The target is a GIY-YIG domain-containing protein from Pseudomonadota, possibly a single domain of it: MRERTPCVYILASRPRGTLYIGVTSDLPGRLYQHRNGVTAGFVARYNVQRLVYFETCEAMDGAIAREKQLKRWHREWKLNLIERANPEWNDLASGLGIAEPLSPGD

The starting binder is a 117-residue nanobody: QVQLVESGGGLVQSGDSLRLSCTASGRIALFNKLGWYRQAPGKRRELVADIFNGGNTNYADSVKGRFTISRDNTKDTVYLQMNSLKPEDTAVYYCNASLGVDSRDYWGKGTQVTVSS

This is the structural model for those sequences.
């Protein structure tokens, strides 16, 4: 990791499926944890794995504020936000260089 | 902060093609949206094309079918392929990047494109 960047992200179980909204300063590391089941977050791992949306913020308090805002939105507003950027519900993790989870301790 | 550097501008004739490149000092994979704007003398800066991190693209009506935006995350570069150029396309072209809705945009210095009759 050469840089840590505050991010708000949305995971989905499938196109227009169950959504999980999170915030992190290390999106690649957090995705690794979700996909490998290394930490708590069992519901997100089993039901919600695909990275379908993210925003990068300049500061962590901005990212937290955005996360809280998005969690209060109606589901349809969240779906519209995702589909404006990612209408095919592609997994955006590949664009971040996360093709396959690494084993812990590598 | 992130720096954006455009290249590929120049003087061409009507009907020619030109490819603009914009290289970022950071990982473009982290940007929510990347795009190209242009500004002709005495006119307002206008959107030419943009591309979201999920792949969705938008084009100004005046360039649809002639211009194509694309990105290569491994080279941290966004491209604008400009075909069938017209004198009306003459402008300074600026690369733009957005991290997110509440973040500031980043802009390049611009590259001149001049299309003669």
């Amino acid at each position: 990791m050469r840089e840590r960047t505050p991010c708000v992200y949305i995971l989905a179980s499938r196109p227009r499926g169950t959504l999980y909204i999170g915030v992190t300063s290390d999106l690649p590391g957090r995705l690794y944890q979700h996909r490998n089941g290394v930490t708590a977050g069992f519901v997100a791992r089993y039901n919600v794995q695909r990275l379908v949306y993210f925003e990068t913020c300049e500061a962590m308090d901005g990212a937290i504020a955005r996360e809280k805002q998005l969690k209060r939105w109606h589901r349809e507003w969240k779906l519209n936000l995702i589909e404006r950027a990612n209408p095919e519900w592609n997994d955006l993790a590949s664009g971040l260089g996360i093709a396959e989870p690494l084993s812990p301790g590598d | 902060q992130v720096q954006l550097v455009e290249s590929g501008g120049g003087l061409v004739q009507s009907g020619d093609s030109l490819r603009l490149s914009c290289t970022a000092s950071g990982r473009i994979a982290l940007f929510n949206k990347l795009g190209w704007y242009r500004q002709a003398p005495g006119k307002r800066r206008e959107l030419v094309a943009d591309i979201f991190n999920g792949g969705n693209t938008n084009y100004a009506d005046s360039v649809k079918g002639r211009f194509t935006i694309s990105r290569d995350n491994t080279k941290d570069t966004v491209y604008l392929q400009m075909n069938s150029l017209k004198p009306e396309d003459t402008a300074v072209y600026y690369c733009n990047a957005s991290l997110g809705v509440d973040s500031r945009d980043y802009w390049g210095k611009g590259t001149q494109v001049t299309v003669s009759s």

The site on the target comprises a strand (Y53 to T56), helical residues including R66, L81, R84, A85, L92 and L96, and loop residues including E58, N86, P87 and N90. Numbering is sequential along each chain, not by an antibody scheme. All structures and binding outcomes here come from computation, and none is measured. Each mutant is made from and compared with the template, the best design so far. Substitutions are always in the binder.

## Mutant 1

N53E changes a CDR2 residue lying against target F54, and R104S removes a CDR3 salt bridge to target E58. The pair is predicted to weaken binding greatly, and no reliable complex emerges. The lost ion pair or the new charge beside an aromatic ring could be responsible.

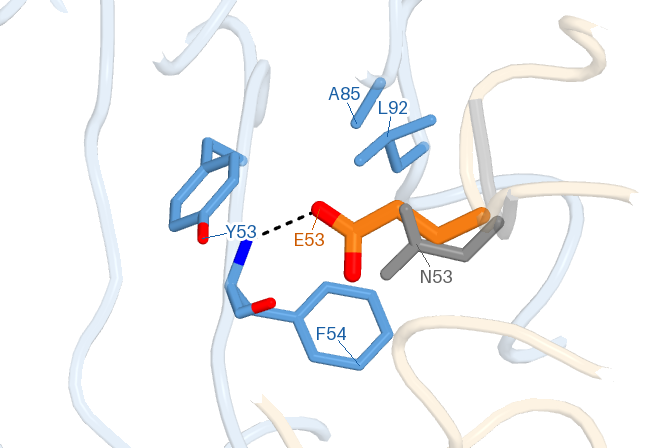
N53E near target Y53, F54, A85 and L92, with the old side chain gray, the new one orange and target residues blue. Each close-up shows one of several predicted models, with close polar atoms joined by dashes; some don't hold up in repeat predictions, and the text doesn't count them.

## Mutant 2

L30H, F52Y and G54V are combined. L30 in CDR1 hydrogen-bonds through its backbone to target T56. In CDR2, F52 rests on target R84 and A85, while G54 grazes A85, N86, N90 and L92. Computed binding goes down sharply. Without a dependable pose, the three effects cannot be separated.

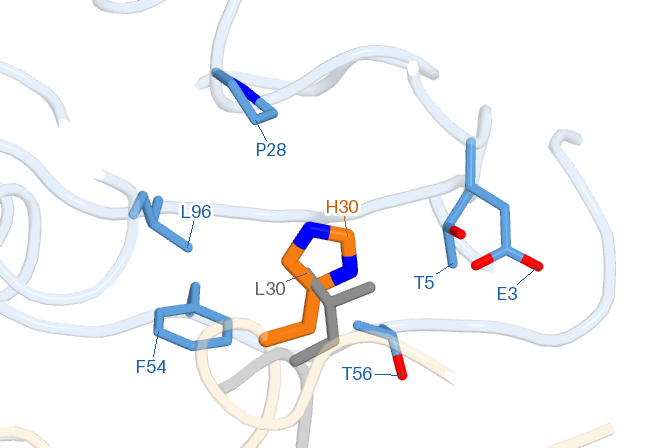
L30H beside target T5, F54, T56 and L96.

## Mutant 3

G54P replaces the same glycine, and S103A removes a CDR3 hydrogen bond to the target T56 backbone. The calculation strongly disfavors this mutant and cannot place it reliably. Proline restricts the backbone and lacks an amide hydrogen, which may not suit this CDR2 turn.

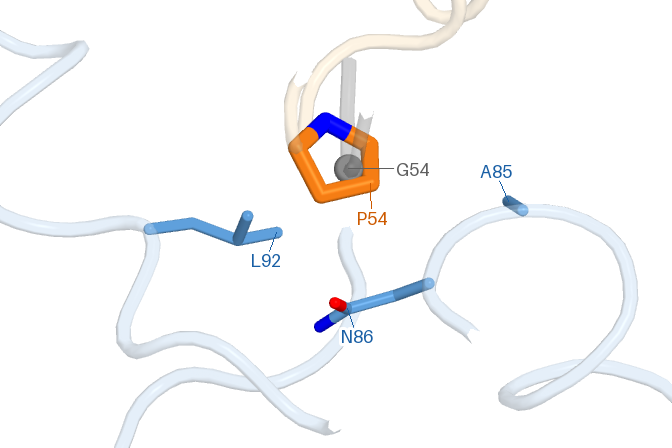
G54P beside target A85, N86 and L92.

## Mutant 4

L30R and F52W alter the contacts with target T56 and with R84 and A85. N56M replaces a CDR2 residue that hydrogen-bonds to the target backbone at R84 and A85 and touches P87. Predicted binding is greatly reduced, and the pose is uncertain. All three side chains grow, so crowding is plausible.

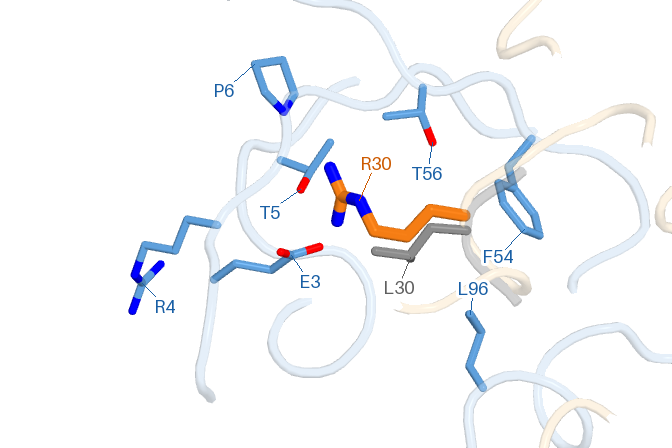
L30R, overlaid on the template's pose, near target E3, T5, F54, T56 and L96.

## Mutant 5

N32V removes a CDR1 hydrogen bond to the target F54 backbone. L99R replaces a CDR3 residue that lies against target T56 and pairs with its backbone. The mutant is predicted to bind more tightly and becomes the template.

V32 now meets target Y53. R99 keeps the backbone pairing, extends along target C57 and takes over the E58 salt bridge from binder R104. Binder V101 gains target Y53 and L81, and D102 pairs with target R84, although F52 loses R84 and N53 loses F54. Better nonpolar burial around target Y53 may contribute, but neither substitution is tested alone.

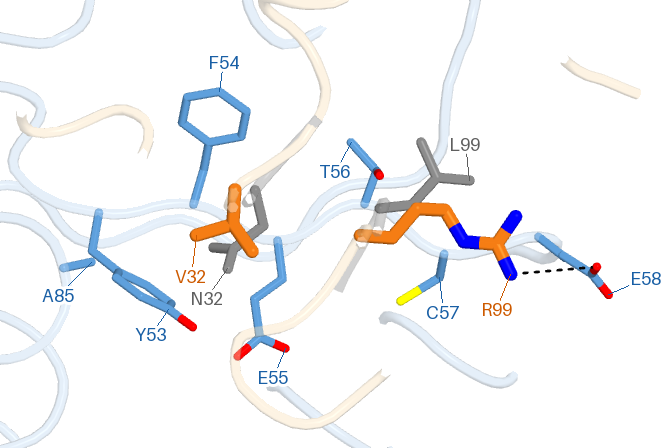
L99R and N32V along target Y53 to E58 and near A85.

## Mutant 6

L30V, G54T and D102L come together. L30 bonds to target T56, the G54 backbone now bonds to target A85 and N90, and D102 forms the salt bridge to R84. Computed binding falls steeply.

V30 keeps its bond, and T54 bonds to A85 while pressing on N86 and L92, but L102 makes only glancing contact. The pose shifts, and R99 loses its backbone pairing with target T56. The missing charge or threonine's branched bulk may displace the binder.

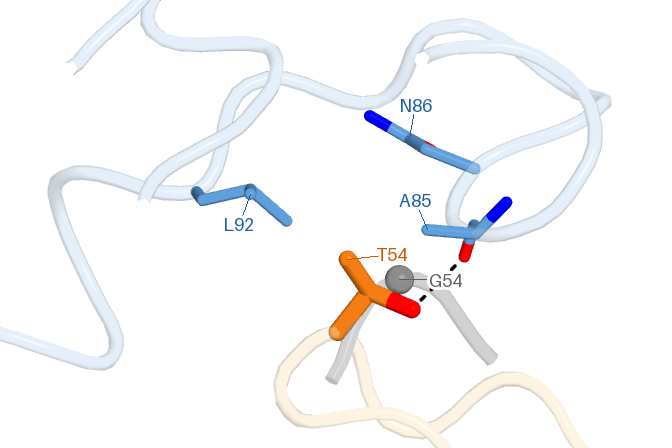
G54T beside target A85, N86 and L92.

## Mutant 7

L30A shortens the residue bonded to target T56. N56D changes one that bonds to the target R84 backbone and touches P87, and G100S changes one that skims target E55. The combination is predicted to weaken binding greatly.

S100 contacts E55 and D56 retains P87, but the hydrogen bonds at positions 30 and 56 disappear. Binder V32 also leaves target Y53, and G54 loses its bond to A85. Aspartate cannot donate a hydrogen bond as asparagine does, which may explain part of the loss.

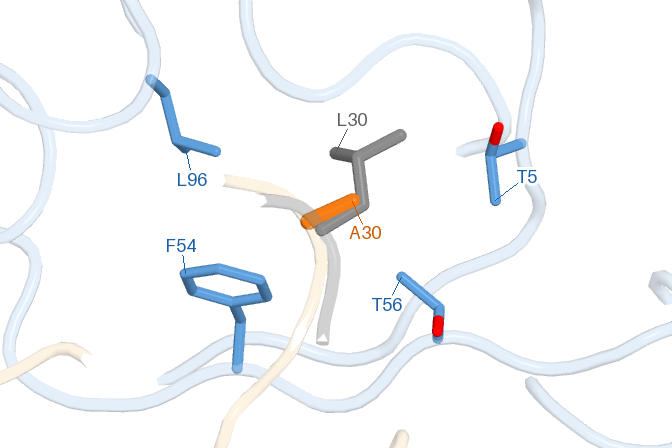
L30A beside target T5, F54, T56 and L96.

## Mutant 8

L30I, R99K and V101Y alter, respectively, the residue bonded to target T56, the partner of target E58, and the valine against target Y53, L81 and R84. Predicted binding is reduced.

I30 and K99 keep their backbone bonds, but K99 does not reach E58. Y101 lies against target R66 instead, and the V32–Y53 and D102–R84 contacts are lost. Tyrosine's hydroxyl may fit poorly in the largely nonpolar patch that valine occupies.

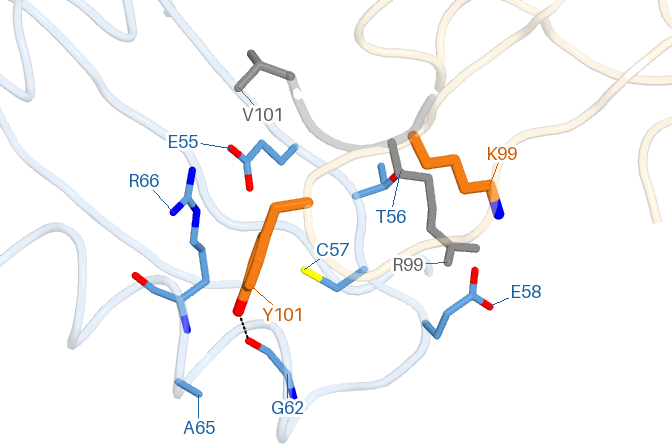
R99K and V101Y near target E55, T56, E58 and R66.

## Mutant 9

F52Q replaces the ring resting on target A85, and R99T shortens the side chain running from target T56 to E58. The mutant is predicted to bind far more weakly, with no trustworthy pose. Both changes probably remove contact surface.

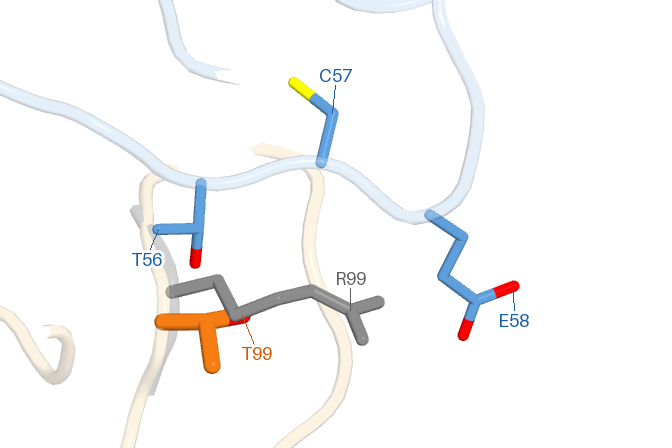
R99T beside target T56, C57 and E58.

## Mutant 10

F52E puts a charge where the ring meets target A85, and G54Y enlarges the glycine bonded to target A85 and N90. The calculation strongly disfavors the pair and settles on no clear complex. Burying a carboxylate and fitting a ring into this close approach could both be costly.

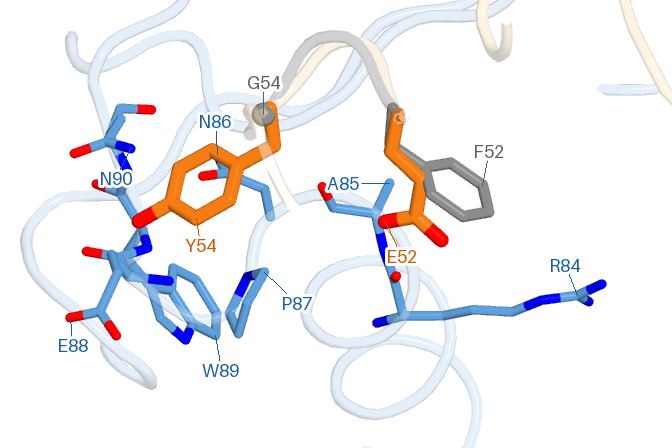
G54Y and F52E, overlaid on the template's pose, beside target R84 to N90.

## Mutant 11

G54F and R99Y place rings at the contacts with target A85 and N90 and with target T56 to E58. Computed binding drops sharply, leaving the pose undetermined. Both positions bond through their backbones, and rigid bulk may hold them too far from the target.

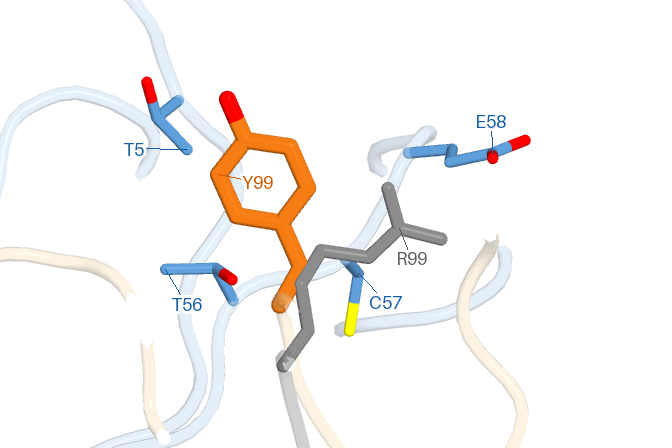
R99Y near target T5, T56, C57 and E58.

## Mutant 12

R27Y replaces a CDR1 arginine that touches target M1 and bonds to the L96 backbone, while F52K replaces the ring on target A85. Predicted binding is much reduced, and no credible pose is found. Lysine may be a poor partner for alanine, especially near target R84.

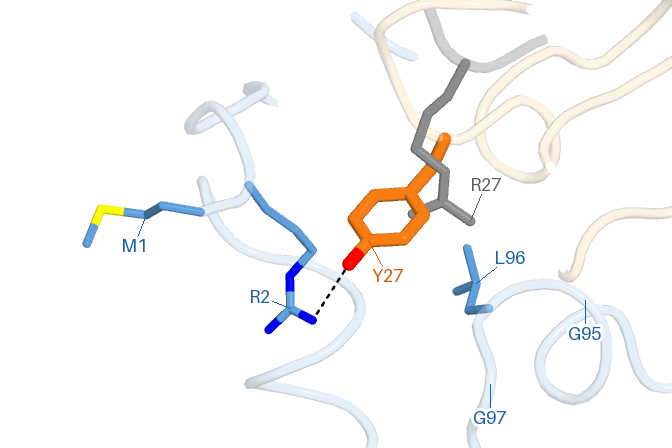
R27Y near target M1, R2, G95, L96 and G97.

## Mutant 13

G54S alone adds a small polar side chain where the binder backbone bonds to target A85 and N90. It is predicted to strengthen binding and is carried forward.

S54 bonds to the A85 backbone, retains N90 and nestles against N86. Binder R99 gains a bond to target T56, and the V101 backbone gains one to target Y53. Binder N56 loses its bond to R84, and R99 loses its E58 salt bridge, so neither appears essential. Serine seems to add contact while staying small enough to fit.

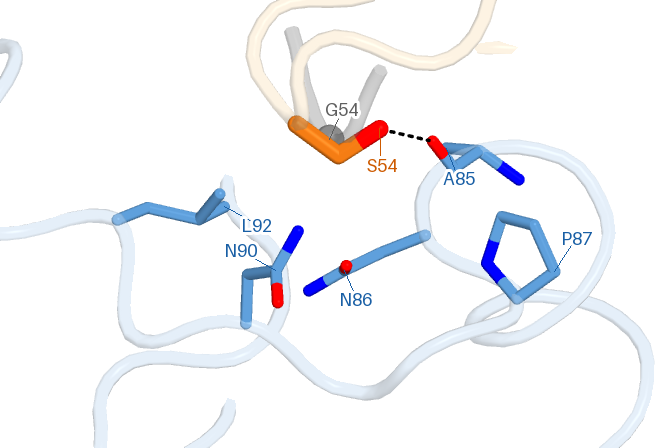
G54S beside target A85, N86, P87, N90 and L92.

## Mutant 14

V101L enlarges the residue against target Y53, L81 and R84. S98K and R104P change CDR3 residues with no persistent target contact. Computed binding goes up, and all three enter the template.

L101 keeps valine's contacts and also reaches target A85, while D102 now touches target R66. Fuller packing is a likely reason, though K98 and P104, still clear of the target, could act through loop shape.

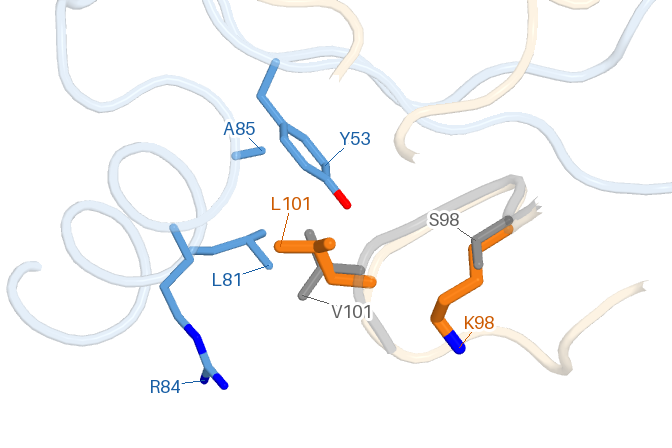
V101L and S98K, with target Y53, L81, R84 and A85.

## Mutant 15

F52K, N53I and R99N replace the ring on target A85, a residue brushing target F54 and L92, and the arginine bonded to target T56. The mutant is predicted to bind much more weakly and cannot be positioned with confidence. It shares F52K with mutant 12, casting suspicion on that lysine without isolating it.

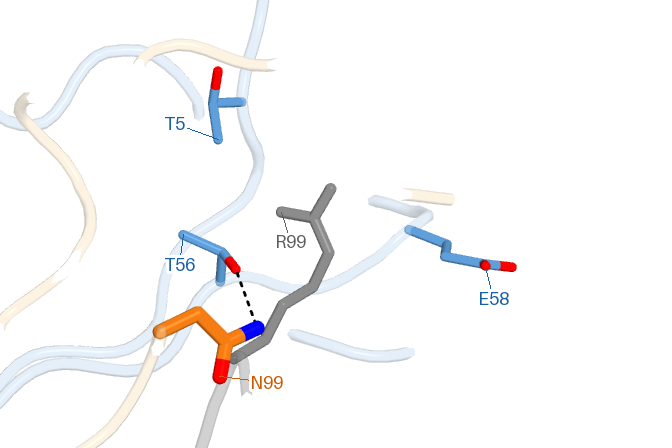
R99N near target T5, T56 and E58.

## Mutant 16

V32L, F52Y and L101F enlarge the residues touching, respectively, target Y53, target A85 and the patch from Y53 to the helix. Predicted binding is essentially unchanged, so the template stays.

All three keep their packing partners, although position 101 loses its backbone bond. Binder N53 gains target F54, while L30 and D102 lose some packing. Tyrosine is tolerated at 52 here, suggesting that mutant 2 suffers from its other substitutions.

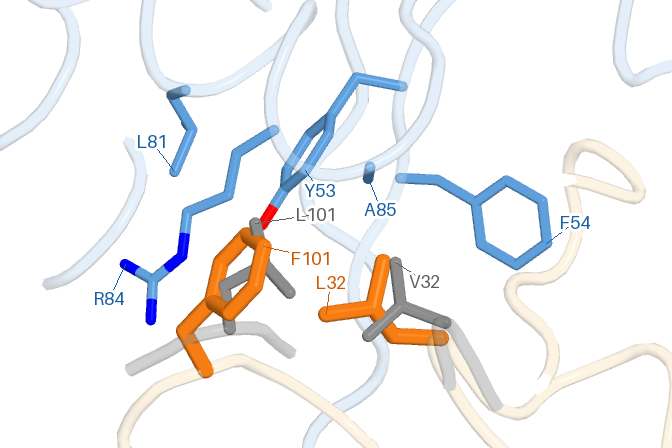
L101F and V32L beside target Y53, F54, L81, R84 and A85.

## Mutant 17

N53Y enlarges the residue brushing target F54 and L92, and L101I reshapes the one against target Y53, L81, R84 and A85. Computed binding stays about level, and neither is retained.

I101 reproduces leucine's contacts. The new binder tyrosine lies against F54 and L92 and bonds to the F54 backbone, while L30 loses packing against target T56. The contacts do not clearly explain why there is no net gain.

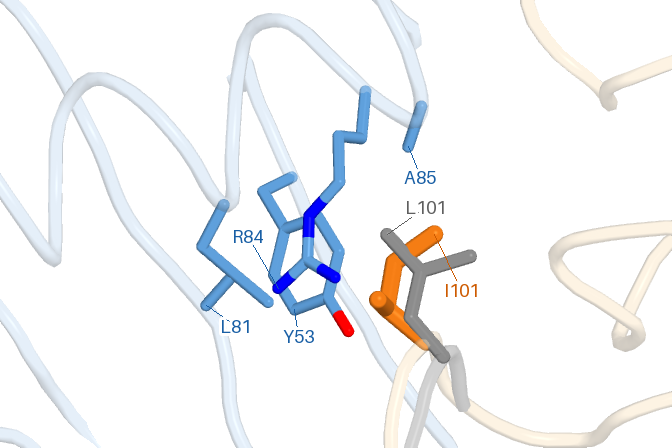
L101I beside target Y53, L81, R84 and A85.

## Mutant 18

L30V shortens the leucine that bonds to and rests against target T56, and G100K lengthens a glycine skimming target Y53 and E55. The calculation strongly disfavors the pair and yields no reliable pose. Despite the nearby acid, lysine may crowd the strand pairing, or valine may cover too little surface.

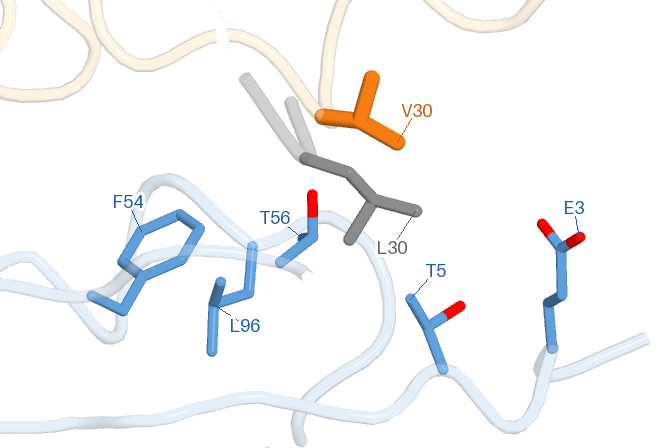
L30V near target E3, T5, F54, T56 and L96.

## The final design

Mutant 14 is the best design overall. It carries N32V, G54S, S98K, L99R, V101L and R104P, has a confidently modelled interface, and is predicted to bind far more tightly than the starting nanobody.

Its sequence is: QVQLVESGGGLVQSGDSLRLSCTASGRIALFVKLGWYRQAPGKRRELVADIFNSGNTNYADSVKGRFTISRDNTKDTVYLQMNSLKPEDTAVYYCNAKRGLDSPDYWGKGTQVTVSS

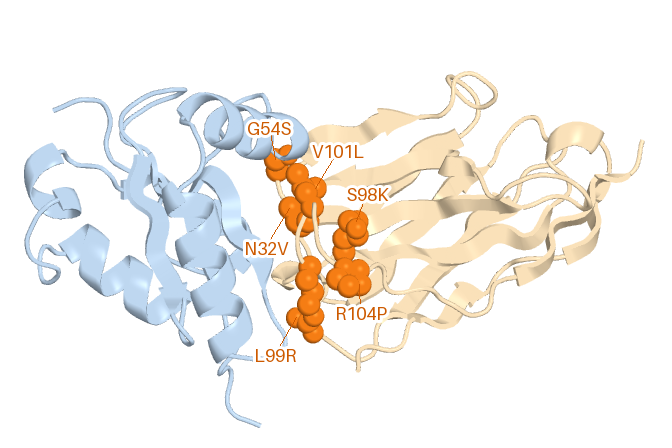
The final complex, with the target pale blue, the binder pale orange and side chains that differ from the start as orange spheres.

## What the predictions favor

The predictions favor backbone hydrogen bonds from binder positions 30, 99 and 101 to the target strand at T56 and Y53, supported by L30 and R99 side chains against T56. They also favor nonpolar cover of target Y53, L81, R84 and A85: valine or leucine at 32, leucine, isoleucine or phenylalanine at 101, and phenylalanine or tyrosine at 52.

Serine at 54, facing target A85, N86 and N90, is the only gain isolated to one substitution. Around this core, binder N56 rests on target P87, D102 forms a salt bridge with target R66, and Y106 hydrogen-bonds to target E58.

Predicted binding falls in mutants with residues larger than serine at 54, charged or non-aromatic residues at 52, tyrosine at 101, or replacements for L30, R99, G100 or D102. These are best avoided, though each is seen only alongside other substitutions.